Biochemist: The target is the aspartate/homoserine dehydrogenase NAD-binding domain-containing protein from Meloidogyne, possibly one domain of it.
Target sequence: MVTSTENPSEEEEIFTNSFKIQQQNNQKRIGIIGFGRLGQFLKIELSKSPEFLLQKIWNRTEDSNEGVLPLSELNEENLKDIDLIIEVSHPDIIHNYANTILKHADLFIGSVTALAVEKTYNEIKAATRRQEDNHSVFIPSGALWGSRDIQKMADFGVLKVKLI
Starting binder, the first reference: SLADLLKKLNDIRDRAKKALGDGDDKAIAVADPAFAYLLAKAKNPDDPKPILTIEYDKDGKIVKVTDADGNSFEAPR

This is the structural model for those sequences.
């Protein structure tokens, strides 16, 4: 959208509106599922970076004082404003919600053991390969798993961790 | 740049260790990849080449990052 490097001027309000729209579209809208110690850390760290906008936090137990929603609010209406879900809660979140999430947002799976369940793995694989409403899955790989896990890493985007 | 990314990740990792303490190694192990992914996507939302490898030394410092094309930056020792 923004096509100009022009200096500020009276035209700035017109370009500022276009720039604000483009800047808003480039800002990644983040949802967190899980509000344990890591979820709380993510909330703090995301606030330090203007590239991200933390839109919503869900947890198995709500926390109105922190603006943390119950899982009953993890639905399509609330996911429409989300570009990326960071899941740092529990494998059951992935079993129960990953397909719905992937209709609306990319998904970082923290609870990677959920992918050991064949039904869940196949549903997520199918969801990332839809012709419409498809999104990407990313998983951390802190240690090499067996050959089955290597196949799963090839099927999804993977951030690899290597100890020296 | 990859050098800037490596520095940011180490700063975030240091803050994660302080905030999470020694008792949550699993949570710390997830934090670095999550932020590497986030920062790569923020740098270029259309970039298909996220960071694929993070390498640590024995002290837990991130010493090298490598992207999907094999480009890397290794911290000086």
């Amino acid at each position: 959208m923004v096509t100009s490097t022009e200096n500020p001027s009276e035209e700035e309000e017109i370009f500022t509106n276009s720039f604000k729209i483009q800047q808003q579209n480039n800002q990644k809208r983040i949802g967190i599922i899980g509000f344990g110690r890591l979820g709380q850390f993510l909330k703090i760290e995301l606030s330090k970076s203007p590239e991200f906008l933390l839109q919503k936090i869900w947890n198995r137990t709500e926390d109105s004082n922190e603006g943390v929603l119950p899982l009953s609010e993890l639905n399509e209406e609330n996911l429409k404003d989300i570009d990326l879900i960071i899941e740092v809660s529990h494998p059951d979140i992935i079993h129960n919600y990953a397909n719905t999430i992937l209709k609306h947002a990319d998904l970082f799976i923290g609870s990677v053991t959920a992918l050991a369940v064949e039904k869940t793995y196949n549903e997520i694989k199918a969801a990332t390969r839809r012709q419409e409403d498809n999104h990407s899955v990313f998983i951390p790989s802190g240690a090499l798993w067996g050959s089955r896990d290597i196949q799963k890493m090839a099927d999804f985007g993977v951030l690899k961790v290597k100890l020296i | 740049s990859l050098a800037d990314l490596l520095k940011k990740l180490n700063d975030i990792r240091d803050r994660a260790k302080k905030a999470l303490g020694d008792g949550d190694d699993k949570a710390i192990a997830v934090a670095d990849p999550a932020f590497a992914y986030l920062l790569a996507k923020a740098k270029n939302p259309d970039d298909p080449k996220p960071i694929l490898t993070i390498e640590y030394d024995k002290d837990g410092k991130i010493v090298k990052v490598t992207d999907a094309d094999g480009n890397s930056f290794e911290a000086p020792r």
Structures and binding effects alike are computed here; however plausible, none has been measured. The first step makes two changes in the binder's strand 1, I54Y and Y56R. How does that pair fare?

Structural biologist: I54Y/Y56R is predicted to bind more weakly, so the starting design remains the reference. There, both residues pair backbone to backbone with the target's edge: I54 with K160 and K162, Y56 with K162 and I164. Y56 also lies against V161. The variant isn't placed confidently, so its new contacts can't be read. One plausible factor is charge, since R56 brings a positive side chain to a lysine-bearing edge, but the changes aren't separated.

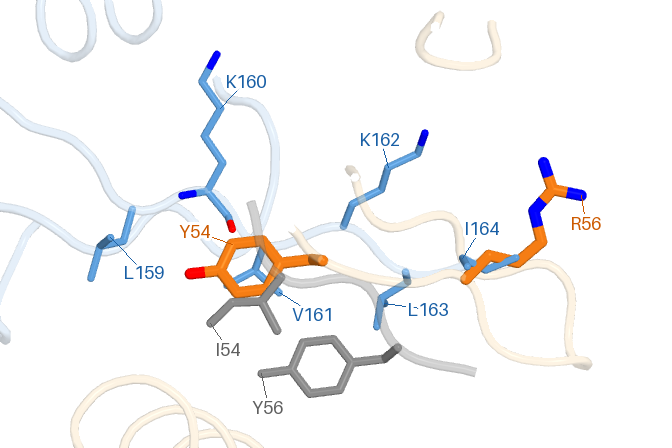
Close-up of I54Y/Y56R laid onto the earlier design's pose, old side chains gray, new ones orange, and target residues L159, K160, V161, K162, L163 and I164 blue. Only one of the repeated predictions is pictured each time, with dashes for its possible hydrogen bonds; the text goes by what most predictions agree on, which may be fewer bonds.

Biochemist: Next, from the same reference, P33D puts an acid in place of a proline in helix 2. What does that do?

Structural biologist: It is strongly favored by the calculation, and P33D becomes the new reference. P33 rests against the target's F108 and P140. D33 keeps both contacts, and its side chain adds a hydrogen bond to the backbone of G142. Elsewhere, the binder's K41 gains a salt bridge with D106, Y37 reaches F108, and P48 makes a backbone hydrogen bond to S136, while A27 loses L38. The likely benefit is a polar group that can hydrogen-bond where proline's side chain cannot.

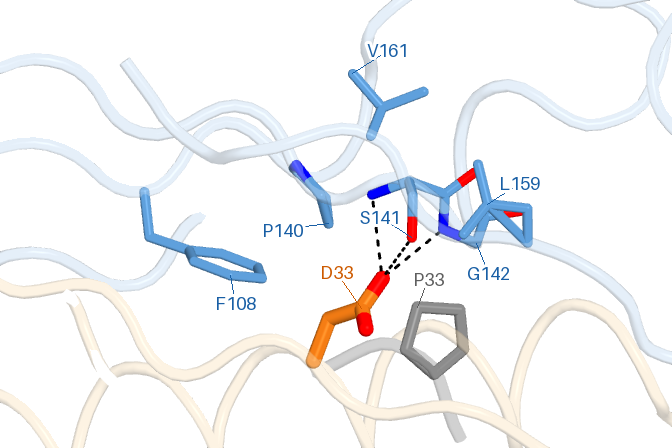
Close-up of P33D with target residues F108, P140, S141, G142, L159 and V161.

Biochemist: With D33 in place, the next step returns to strand 1 for T53L and I54V together. Does the pair help?

Structural biologist: No, the modelled interaction gets weaker, and the reference stays. T53 lies against the target's K160, whereas L53 hardly meets it. V54, by contrast, pairs backbone to backbone with K160 and K162, where I54 has only a marginal contact with K160. So the pair loses ground despite better strand pairing. Perhaps a greasy leucine suits the lysine-rich edge less well than threonine, though this step can't assign the blame.

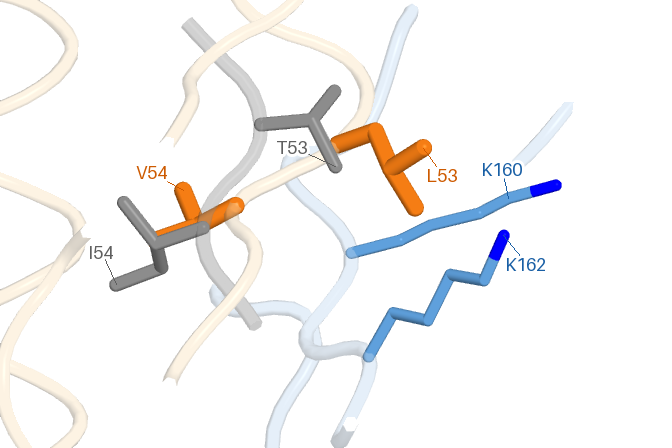
Close-up of T53L/I54V with target residues K160 and K162.

Biochemist: Now A42S, near the end of helix 2, along with P50V in the following loop. Is a small polar residue tolerated at 42?

Structural biologist: The combination is predicted to be harmful, so it isn't carried forward. A42 sits against the target's E51 and F52; S42 keeps F52 but loses E51. Residue 50 has only a marginal contact either way, with F138 before and V158 after, and P48's hydrogen bond to S136 disappears. A polar hydroxyl may suit the face of F52 less well than a plain methyl, but P50V could equally contribute.

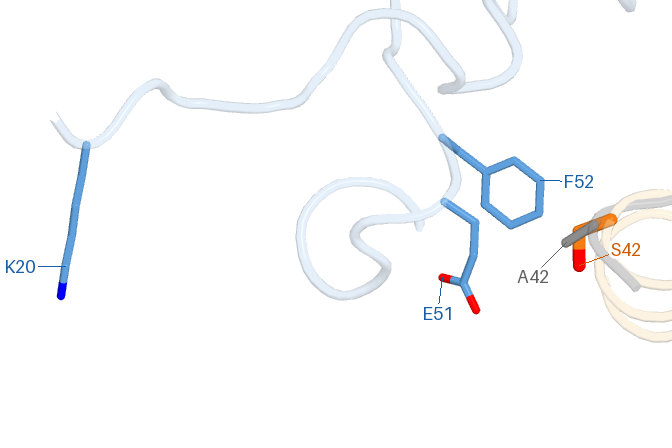
Close-up of A42S with target residues K20, E51 and F52.

Biochemist: A single change at the end of helix 1 comes next: L20A, which trims a large greasy side chain to a methyl. How much does it matter?

Structural biologist: A great deal: L20A is predicted to bind much more weakly, and the reference holds. L20 packs against the target's R37 and L38, and its backbone hydrogen-bonds to R37. With alanine, the model no longer places the complex confidently, so there are no new contacts to compare. The likeliest reason is lost size, leaving too little greasy surface to cover L38.

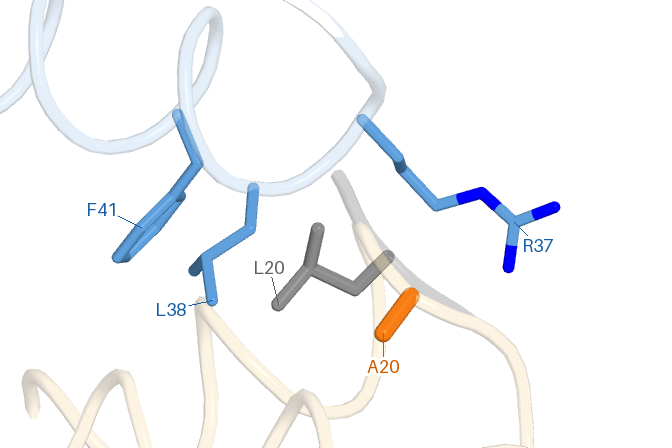
Close-up of L20A with target residues R37, L38 and F41.

Biochemist: T53L returns, this time with I51Y in the loop just before strand 1. Same reference, different partner. What happens?

Structural biologist: This pair is predicted to be neutral, so the reference is kept. Residue 51 makes no lasting contact with the target as isoleucine or as tyrosine. T53's contact with K160 goes, and L53 finds no stable replacement. The contacts don't explain why that loss costs nothing here.

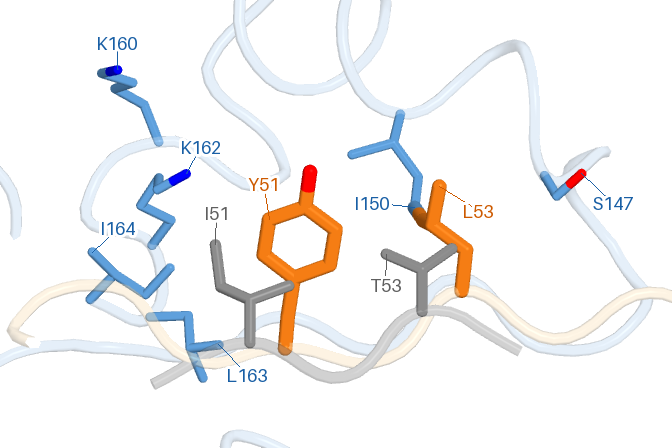
Close-up of I51Y/T53L with target residues S147, I150, K160, K162, L163 and I164.

Biochemist: Then T53L by itself is the obvious comparison. What does the calculation say?

Structural biologist: Alone, T53L is disfavored by the calculation, and the reference doesn't move. Leucine swaps T53's contact with K160 for contacts with V161 and K162, so it isn't short of neighbors. P48 also loses its hydrogen bond to S136. A small polar side chain may simply sit better among lysines than a greasy one, though the neutral result alongside I51Y keeps that tentative.

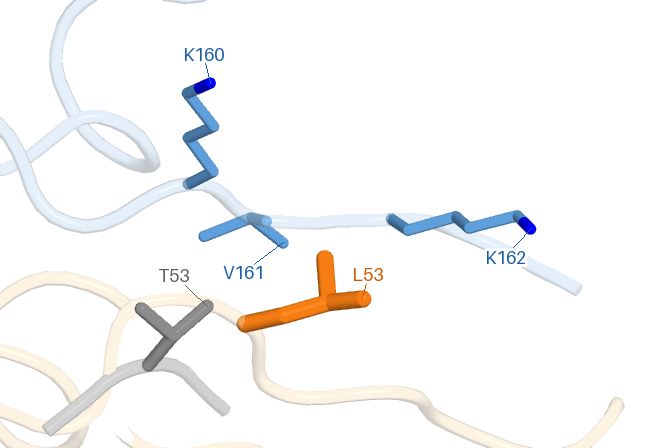
Close-up of T53L with target residues K160, V161 and K162.

Biochemist: Y56F, also in strand 1, removes just a hydroxyl and keeps the ring. Is so small a change harmless?

Structural biologist: Far from it: the modelled interaction gets much weaker, and Y56 stays in the reference. Yet neither Y56 nor F56 holds a steady contact with the target in these models, so the contacts don't explain the size of the drop. All that can be said is that the two side chains differ only by the polar hydroxyl, which the calculation seems to value.

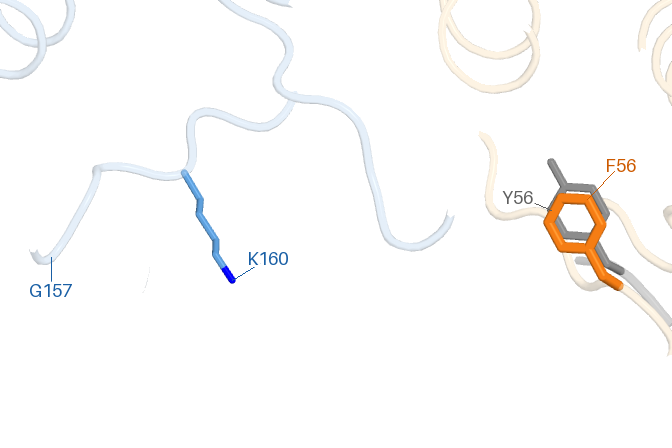
Close-up of Y56F with target residues G157 and K160.

Biochemist: The next step joins S1T, at the start of the chain, with K41F in helix 2, trading a charged side chain for an aromatic one. Better or worse?

Structural biologist: Worse: S1T/K41F is predicted to bind more weakly, leaving the reference as it was. Position 1 has no stable target contact in either form. K41 forms a salt bridge with D106, while F41 lies against the target's K28. Y37's contact with F108 and T53's with K160 also go. A bulky greasy ring may be a poor neighbor for a charged lysine, but the two changes come as a pair.

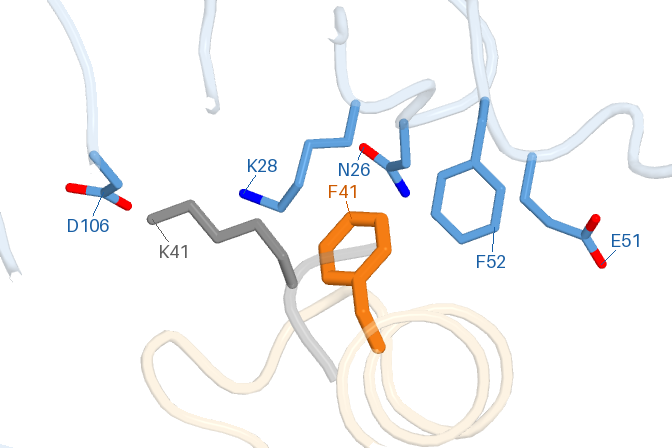
Close-up of K41F with target residues N26, K28, E51, F52 and D106.

Biochemist: Back to the end of helix 1, with L20V and G21Q together. Valine is greasy too, only smaller. Does it do the job?

Structural biologist: Not according to the calculation, which strongly disfavors the pair; the reference keeps L20 and G21. L20 covers R37 and L38, while G21 only grazes R37. As with L20A, the model can't settle on a reliable placement. Valine's smaller size may again leave L38 poorly covered, though G21Q could share the blame.

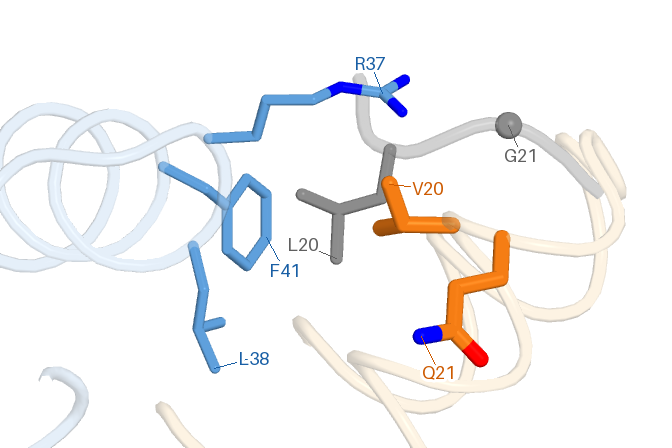
Close-up of L20V/G21Q laid onto the earlier design's pose, with target residues R37, L38 and F41.

Biochemist: Helix 2 again: K26E reverses a charge, and K41A removes one. What is the effect of the two together?

Structural biologist: The pair is favored by the calculation, and the reference now carries P33D/K26E/K41A. On paper, it gives up contacts. K26 only brushes W145 and E26 touches nothing lastingly; K41's salt bridge with D106 is gone, and A41 just grazes K28. The pose shifts, and contacts from A31 to F41, Y37 to F108 and P48 to S136 are lost. The contacts therefore don't explain the gain, and neither change can claim it. They do suggest that the salt bridge is dispensable.

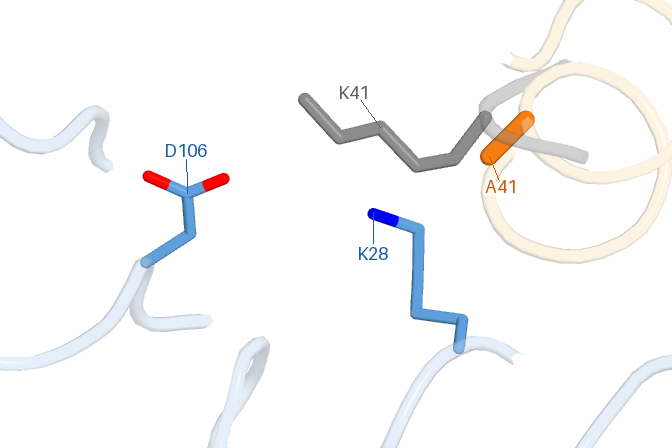
Close-up of K41A with target residues K28 and D106.

Biochemist: Against this new reference, T53L is tried once more on its own. Does the changed background rescue it?

Structural biologist: No, it is now predicted to be very harmful, and T53 stays. In this reference T53 only skims V161, and L53 has no lasting contact at all. The pose shifts as well. So little contact is lost that the explanation probably lies beyond it; a greasy side chain at this lysine-lined edge remains a reasonable suspect.

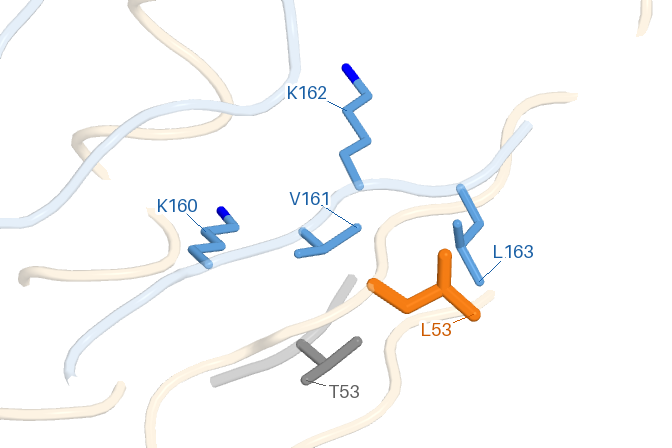
Close-up of T53L with target residues K160, V161, K162 and L163.

Biochemist: I51Y also gets a step to itself. What does the loop tyrosine do alone?

Structural biologist: Essentially nothing: I51Y is predicted to be harmless but no improvement, so the reference keeps I51. Neither side chain has a stable partner on the target, which probably explains why a larger, aromatic residue makes so little difference.

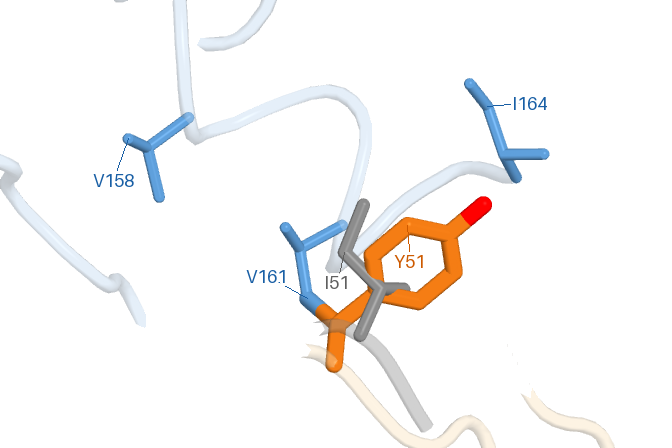
Close-up of I51Y with target residues V158, V161 and I164.

Biochemist: And I54V alone, a slightly smaller greasy residue in strand 1?

Structural biologist: I54V is predicted to bind more weakly, and I54 remains in the reference. The contact evidence is thin: I54 grazes K162, V54 grazes K160, and A31 even regains F41. Valine's slightly smaller greasy surface may matter, but these contacts don't establish it.

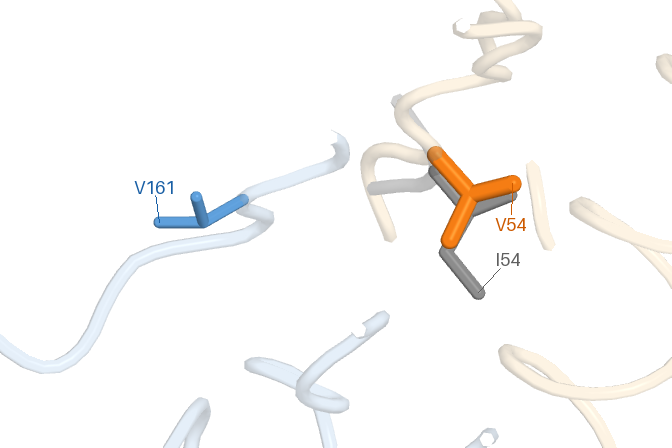
Close-up of I54V with target residue V161.

Biochemist: V30T, in helix 2, swaps a greasy side chain for a polar one of similar size. Does the polarity hurt?

Structural biologist: The calculation sees no real difference, so V30 is kept. Both side chains pack against L38 and F108, and similar size probably lets threonine fill the same space. R15 gains contact with E45, A31 with F41 and D33 with L159, yet these extras bring no predicted improvement.

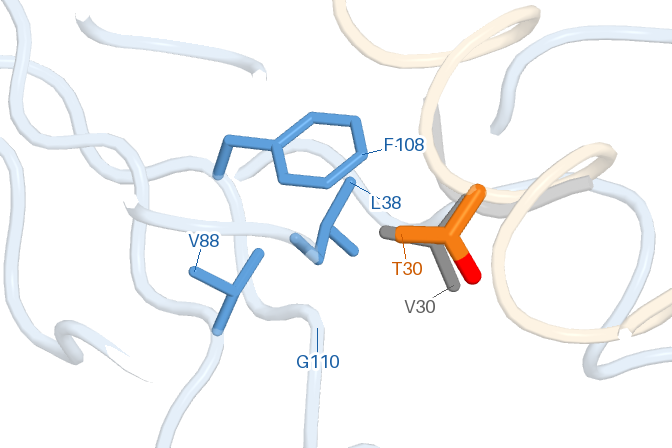
Close-up of V30T with target residues L38, V88, F108 and G110.

Biochemist: The next step pairs G23D, in the loop after helix 1, with I51Y. Does an added negative charge there matter?

Structural biologist: The pair is predicted to be neutral, and the reference is unchanged. Neither position has a lasting target contact before or after, so there is little for these side chains to alter directly.

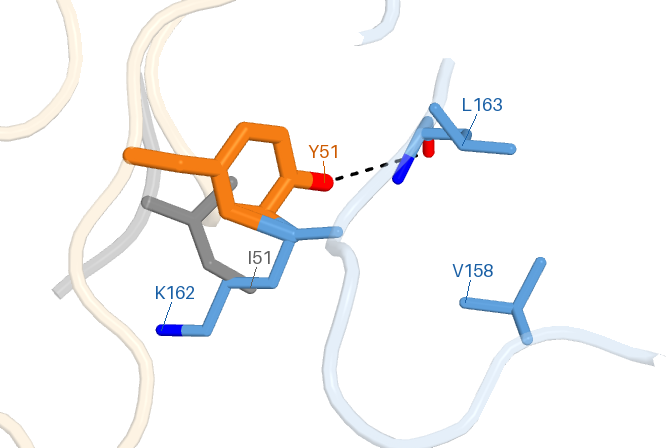
Close-up of I51Y with target residues V158, K162 and L163.

Biochemist: Which design comes out best overall?

Structural biologist: The one carrying P33D/K26E/K41A, which is predicted to bind far more tightly than the starting design.
Final binder: SLADLLKKLNDIRDRAKKALGDGDDEAIAVADDAFAYLLAAAKNPDDPKPILTIEYDKDGKIVKVTDADGNSFEAPR

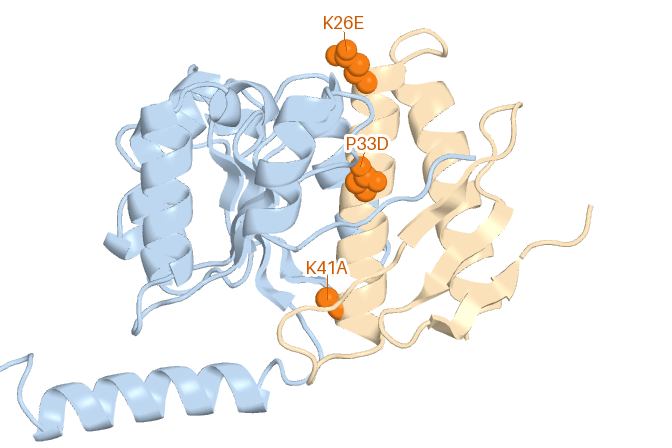
The whole final complex, target pale blue and binder pale orange, with the side chains that differ from the start as orange spheres.

Biochemist: So what does this target want from a binder?

Structural biologist: The predictions favor two helices that cover its greasy patches. In helix 1, I12, A16 and A19 lie against F41, R15 forms a salt bridge with E45, and L20 covers R37 and L38. Position 20 appears to need leucine's full size: alanine fails badly, as does valine alongside G21Q.

In helix 2, V30 meets L38 and F108, and threonine does equally well there. A34 also meets F108, F35 reaches L42, E45 and L46, Y37 meets L84 and F138, and L38 meets F52. Those last four are never varied, so their side-chain needs are inferred from contacts alone. Position 33 favors an acid that can hydrogen-bond, in the final model to S141, while still touching F108 and P140. Position 42 seems to want a small greasy residue against E51 and F52, though serine was tried only with P50V.

Biochemist: And what should be avoided?

Structural biologist: Leucine at 53 is disfavored in three of its four appearances, so threonine is the safer choice. Keep I54 and Y56 as well, even though contacts don't explain their value. At 41, alanine is acceptable alongside K26E, while phenylalanine looks poor alongside S1T. Changes at 51 make little predicted difference, so effort is better spent on the helix faces.